The binder covers a largely hydrophobic surface near the C-terminus of Adaptation to cold protein J from Shewanella oneidensis, where an extended loop runs between two helices. All structures and outcomes described here are computed predictions, and none comes from an experiment.

Target sequence: MINHFSVLGIKPSAKEDDIKKAYRRLSNKYHPDKLLGASDEEKEQASQQLERVKKAYEVLSDPKLRNAFIRDFNNVIVTDPNSAMRELWDQFYP

Starting minibinder, 64 residues: MTPQEAARELEREMGDAARVRFDDGIIALTLRNPQGETPRLIIPEKHFVEFAELLLTPYRAYQQ

Predicted complex (target, then binder):
């Protein structure tokens, strides 16, 4: 289970402006332009973090999705049907 | 097709393997196999028809 608030480094009580600020800061931190000269491993880890940051923002910036996540952090919020199905199928029907 | 029609198709095709609930603009879906259940999947209505189609196509092939 991924805690989207923890991904953004904010509390569940955070307001919309705080969510936006955290997203902007972390997107800039993990932006490819910041990794010129980094190892392939460092670039891959930053890319994975950036994807988690983008997903967290998609969930938390939508009031309905944010509330569904707040109700139960074990809920899996689907923001991209193709990506979600790919993960589900590999995991549930190997 | 509507989200409601897609939900009925999932229930018809998958029976006990899929549990679907509508909740104010989102759909809660749980899938089950012999090893257990998925966590609750929260799917916005705008994505649900596409998600259901993506699920049913390989599900039908898997049943064979």
């Amino acid at each position: 289970m991924i805690n989207h608030f923890s991904v953004l480094g904010i509390k569940p009580s955070a307001k919309e402006d705080d969510i936006k600020k955290a997203y902007r800061r972390l997107s800039n931190k993990y932006h490819p332009d910041k990794l010129l000269g980094a190892s392939d491993e460092e670039k891959e880890q930053a890319s994975q973090q950036l994807e988690r940051v983008k997903k967290a923002y998609e969930v938390l910036s939508d009031p309905k999705l944010r509330n569904a996540f707040i109700r139960d952090f074990n809920n899996v919020i689907v923001t991209d049907p193709n990506s979600a199905m790919r993960e589900l199928w590999d995991q549930f029907y190997p | 097709m509507t989200p409601q029609e897609a939900a009925r198709e999932l229930e018809r095709e998958m029976g006990d393997a899929a549990r679907v609930r509508f909740d104010d603009g989102i759909i809660a879906l749980t899938l089950r196999n012999p090893q257990g259940e998925t966590p609750r999947l929260i799917i916005p209505e705008k994505h649900f028809v596409e998600f259901a189609e993506l699920l049913l196509t390989p599900y039908r092939a898997y049943q064979q």

The binder's third strand pairs with the backbone of target Val76 and Val78, while its second helix lies against target Pro81, Met85 and Trp89. Throughout, residues numbered 64 and above are the target's, and lower numbers are the binder's. Each step alters the template, meaning the best design so far.

What happens with glutamate in place of Arg32 and methionine in place of Glu37? The predicted effect is negative. Both original strand residues graze target Phe92. Glu32 still does, but Met37 finds no steady partner, and binder Asn33 shifts its hydrogen bond from the backbone of Phe92 to that of Gln91. The starting design remains the template.

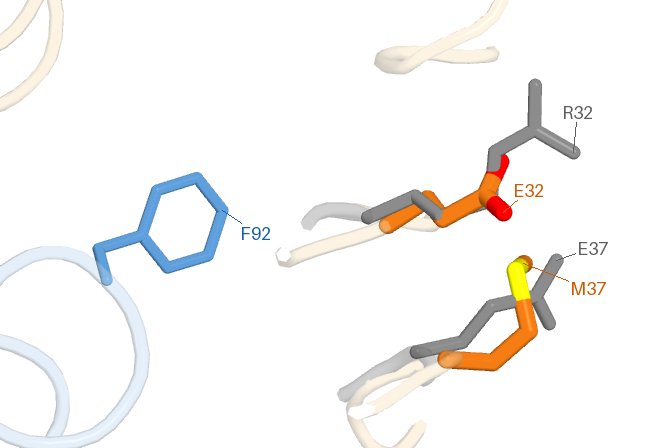
Glutamate in place of Arg32 and methionine in place of Glu37, with old side chains gray, new ones orange and target Phe92 blue. Throughout, dashed lines are the polar contacts of just the one model drawn; the text goes by what most predictions agree on, which may be fewer bonds.

What follows from histidine in place of Leu41 and lysine in place of Pro58? The pair is predicted to improve binding and enters the template. On the third strand, His41 reaches beyond target Val76 to Val78 and Leu88, while on the second helix Lys58 touches Met85 as well as Trp89. Broader coverage of this hydrophobic surface may explain the gain, though neither substitution is tested alone.

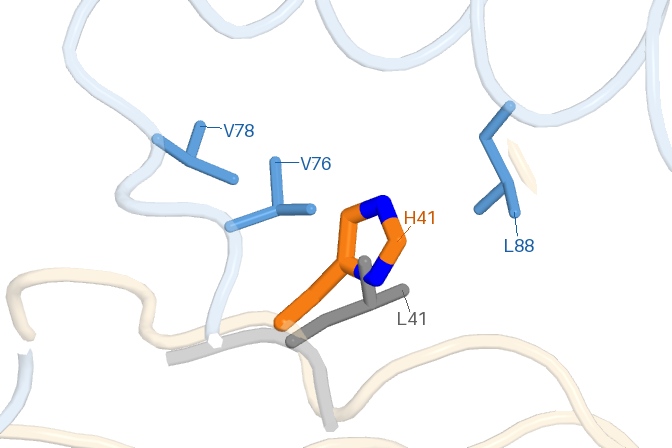
Histidine in place of Leu41, with target Val76, Val78 and Leu88.

How does the design fare with isoleucine in place of Thr38, histidine in place of Pro39 and tryptophan in place of Phe51? It is a far poorer predicted binder and is dropped. Ile38 loses threonine's contacts with target Leu88 and Phe92, although His39 picks up Phe92. Trp51 meets the same residues as phenylalanine, so its bulk may crowd the helix interface. Binder Arg21 also approaches the like-charged target Arg71.

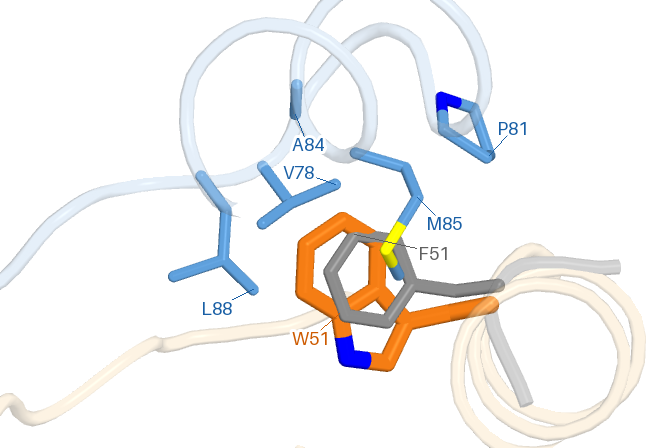
Tryptophan in place of Phe51, with target Val78, Pro81, Ala84, Met85 and Leu88.

What about methionine in place of Pro39 and leucine in place of His41? Predicted binding is essentially unchanged, so the template stays. The flexible Met39 spans target Val76, Leu88 and Phe92, but position 41 gives up Leu88, and binder Thr38 loses Leu88 and Phe92. Coverage seems merely redistributed along the strand.

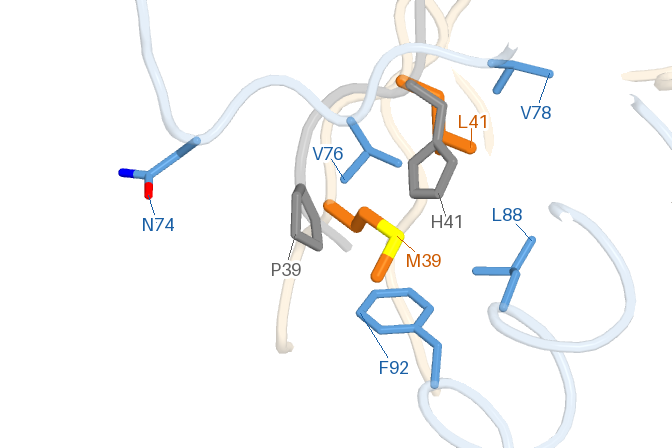
Leucine in place of His41 and methionine in place of Pro39, with target Val76, Val78, Leu88 and Phe92.

What comes of glutamate in place of Asp24, tyrosine in place of His41 and threonine in place of His47? The computed effect is neutral, and none is kept. Tyr41 retains histidine's hydrophobic partners. Loop residue 24 loses its salt bridge to target Lys64, and Thr47 lacks the hydrogen bond to Thr79, but new salt bridges to Arg71 and Asp72 may compensate.

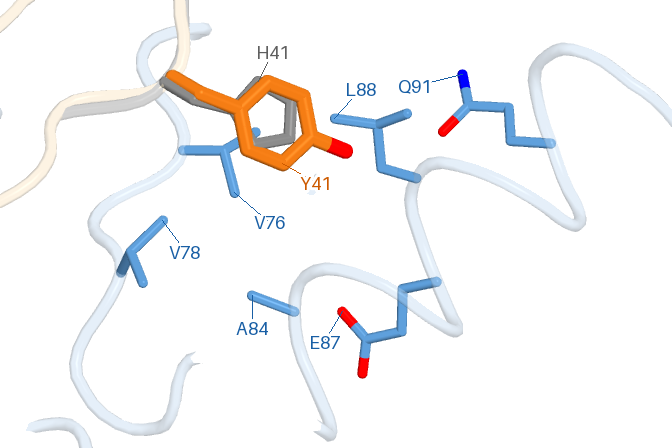
Tyrosine in place of His41, with target residues including Val76, Val78 and Leu88.

What if arginine stands in place of Gln35, valine in place of His41 and arginine in place of Lys46? This variant is expected to be a weaker binder and is set aside. Arg35 reaches target Pro94 from a loop, and position 46 still has no steady partner. The short Val41 misses Val78, while binder Leu31 and Asn33 no longer nestle against Phe92, losses that may outweigh the gains.

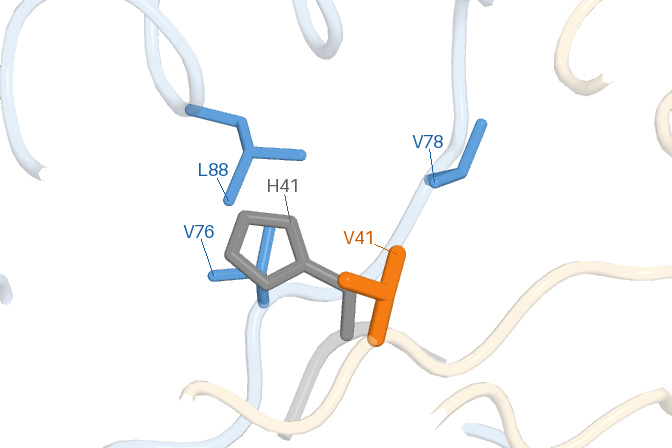
Valine in place of His41, with target Val76, Val78 and Leu88.

How do leucine in place of Ile26, arginine in place of Gln35 and leucine in place of His41 compare? The combination is computed to be slightly favorable and becomes the template. Leu26, on the second strand, rests against target Lys64, and Arg35 touches Pro94 while hydrogen bonding to the Phe92 backbone. These additions at the edges may offset Leu41's loss of Val78.

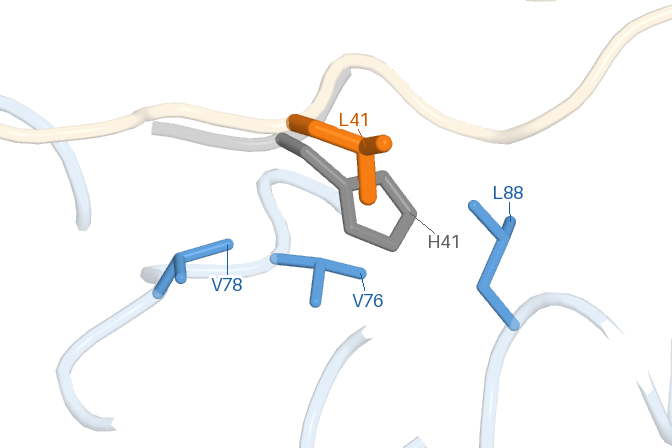
Leucine in place of His41, with target Val76, Val78 and Leu88.

What results from valine in place of Leu10 and phenylalanine in place of Leu41? Expected binding stays level, and the template stands. Position 10, in the first helix, makes no steady target contact either way. The larger Phe41 recovers Val78, but binder Leu31 loses Leu88, suggesting an even trade.

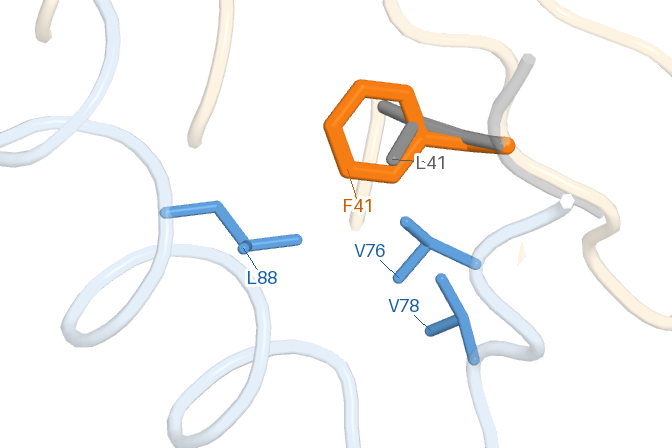
Phenylalanine in place of Leu41, with target Val76, Val78 and Leu88.

What is the effect of phenylalanine in place of Arg32, aspartate in place of Ile42 and tryptophan in place of Tyr62? They are predicted to impair binding severely and are discarded. No reliable bound arrangement emerges, so new contacts cannot be read. Ile42 had lain against target Ala68, Asn75 and Ile77 while its backbone paired with Val76 and Val78. Burying a charge there is plausibly costly, although the other substitutions, including the larger ring beside target Trp89 and Tyr93, may contribute.

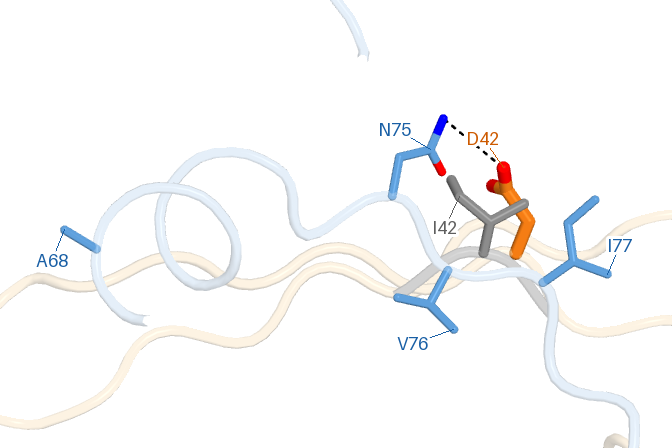
Aspartate in place of Ile42, with target Ala68, Asn75, Val76 and Ile77.

What about valine in place of Ile27, isoleucine in place of Pro39 and valine in place of Gln63? The predicted effect is slightly positive, and all three carry forward. Neither valine steadily touches the target. Ile39 adds Leu88 to its Val76 contact, and binder Leu41 regains Val78. A beta-branched residue may also suit this strand better than proline.

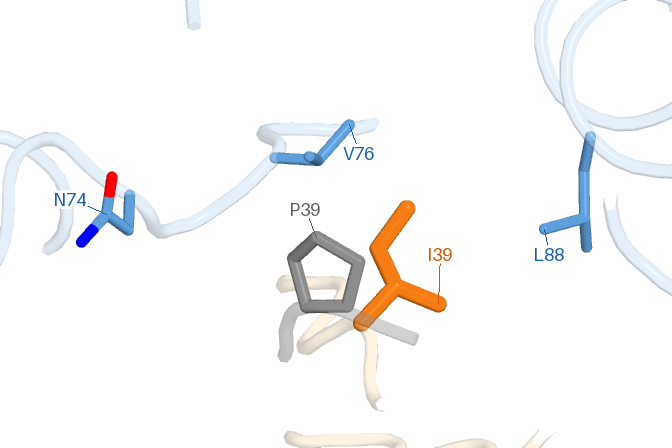
Isoleucine in place of Pro39, with target Asn74, Val76 and Leu88.

What happens with glutamate in place of Asp24 and glutamine in place of both Leu31 and Leu54? Computed binding hardly moves, leaving the template as it is. Gln31 exchanges contact with target Leu88 for a hydrogen bond to Tyr93, and Gln54 gives up Pro81 while bonding to Asn82. Glu24 loses the Lys64 salt bridge, but binder Arg40 gains one with Asp72. Polar gains appear to balance the losses.

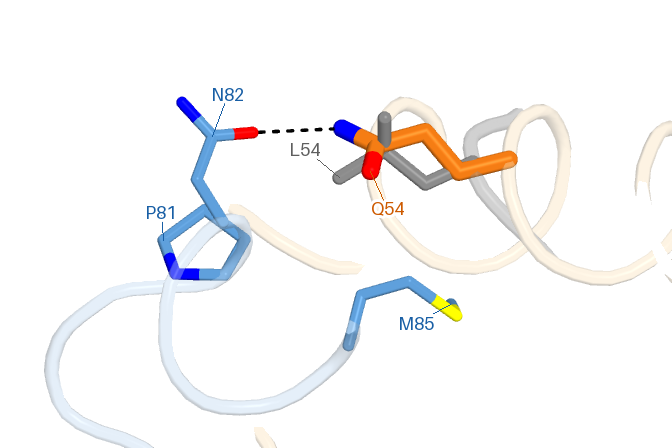
Glutamine in place of Leu54, with target Pro81, Asn82 and Met85.

Where do valine in place of Ile39 and proline in place of Lys58 lead? This step yields a slightly better predicted binder, the new template. Val39 touches target Phe92 instead of Val76 and Leu88, while the restored Pro58 keeps Trp89 and loses Met85. The contacts do not explain the gain.

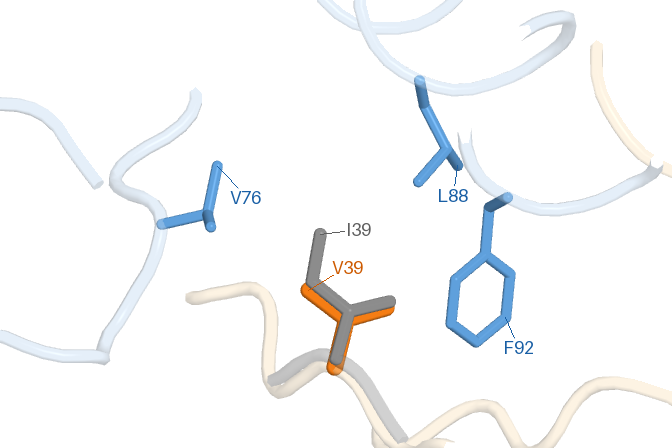
Valine in place of Ile39, with target Val76, Leu88 and Phe92.

What follows from glutamate in place of Asp24, asparagine in place of Glu37 and phenylalanine in place of His47? The predicted effect is negligible, and none is adopted. Phe47 adds target Thr79 alongside Pro81, perhaps making up for the lost salt bridge to Lys64. Position 37 still only brushes Phe92.

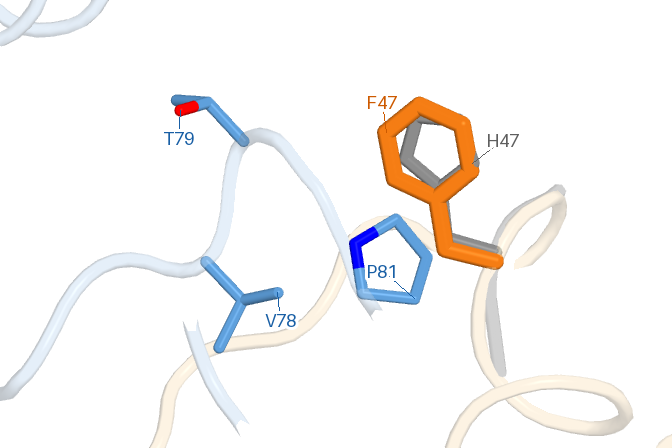
Phenylalanine in place of His47, with target Val78, Thr79 and Pro81.

How does the design respond to phenylalanine in place of Asn33, asparagine in place of Leu54 and valine in place of Tyr62? The set is computed to be highly unfavorable and is dropped. Phe33 cannot make asparagine's hydrogen bond to the target's Phe92 backbone. On the helix, Asn54 bonds to Asn82 but loses Pro81, and the small Val62 loses Tyr93. Glutamine at 54 made a similar trade without net harm, so positions 33 and 62 may matter more here.

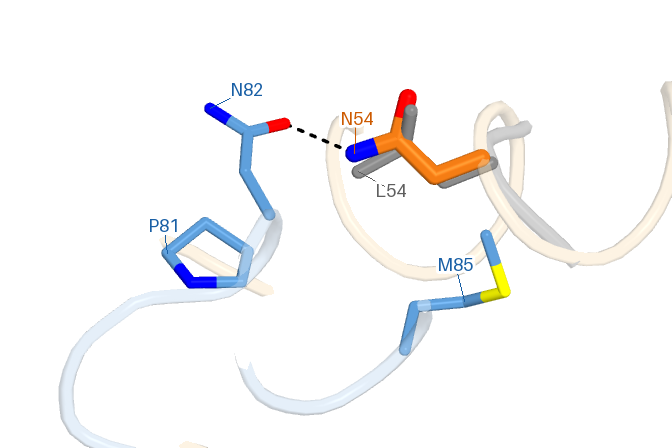
Asparagine in place of Leu54, with target Pro81, Asn82 and Met85.

What comes of phenylalanine in place of Arg35 and serine in place of Arg40? Binding is expected to stay about the same, and the template holds. Phe35 sits more fully against target Pro94. Ser40 preserves the strand's hydrogen bond to Val76, which needs only backbone atoms.

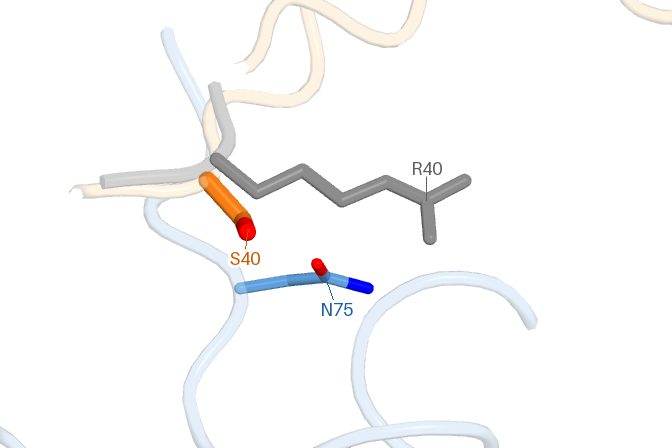
Serine in place of Arg40, with target Asn75.

What if isoleucine stands in place of Arg40 and arginine in place of His47? The pair is predicted to impair binding and is not kept. Ile40 still pairs with target Val76, and Arg47 still touches Pro81. The cost may be indirect, since along the binder's helix Glu50 loses its hydrogen bond to Asn82 and Phe51 loses Val78.

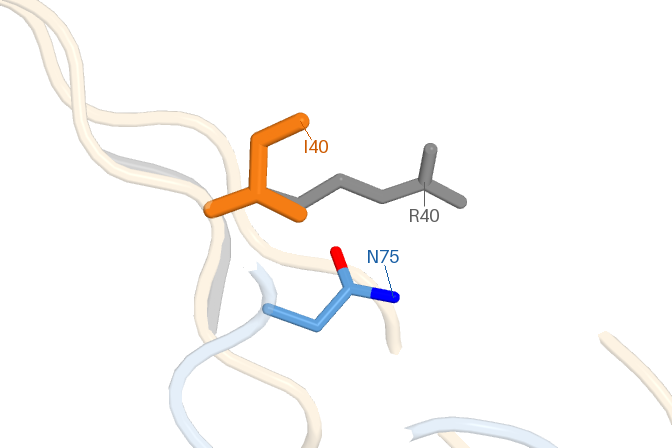
Isoleucine in place of Arg40, with target Asn75.

How do phenylalanine in place of Arg35 and leucine in place of Glu50 fare? They give an equivalent predicted binder, so the template remains. Leu50 keeps target Pro81 but cannot hydrogen bond to Asn82, a loss that Phe35's closer contact with Pro94 may offset.

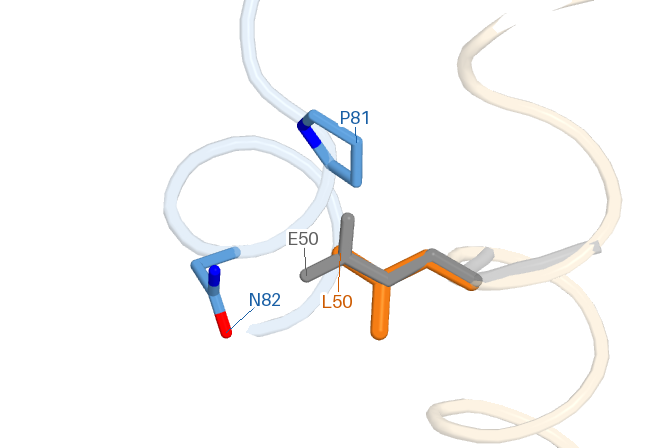
Leucine in place of Glu50, with target Pro81 and Asn82.

What results from glycine in place of Ala17, methionine in place of Val39 and lysine in place of Pro58? The step is computed to be neutral and is not carried forward. Gly17 skims target Tyr93 from a loop, Met39 adds Val76 and Leu88, and Lys58 adds Met85. However, binder Phe51 loses Val78 and Tyr62 loses Tyr93, possibly cancelling those gains.

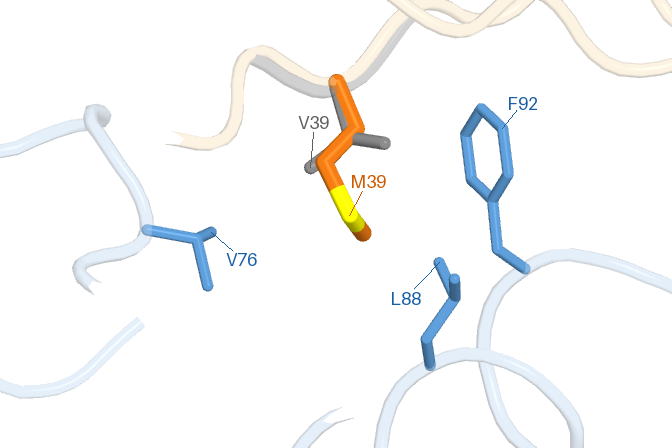
Methionine in place of Val39, with target Val76, Leu88 and Phe92.

The best design overall is the standing template, which differs from the start by Leu26, Val27, Arg35, Val39 and Val63. Its interface is confidently modelled, and it is expected to be a far stronger binder than the starting design.

Final sequence: MTPQEAARELEREMGDAARVRFDDGLVALTLRNPRGETVRLIIPEKHFVEFAELLLTPYRAYVQ

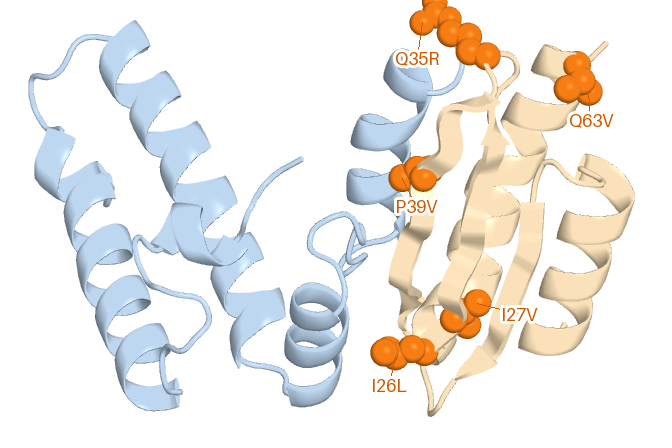
The final complex, with the target pale blue, the binder pale orange and side chains that differ from the start as orange spheres.

For this target, the predictions favor a binder strand paired with the backbone of Val76 and Val78, with hydrophobic Ile42 at its center. Position 41 accommodates leucine or an aromatic ring, and aliphatic side chains suit position 39. On the helix, Phe51, Leu54, Leu55, Pro58 and Tyr62 supply a mostly nonpolar face for target Pro81, Met85, Trp89 and Tyr93. At the edges, the favored design holds target Lys64 with Asp24 and Leu26, and the Phe92 backbone with the hydrogen-bonding Asn33.

The predictions argue against a charge at 42, extra bulk at 51, a nonpolar residue at 33 and a small one at 62, although each warning rests on substitutions made together. Added contacts alone bring little predicted benefit when they displace others nearby.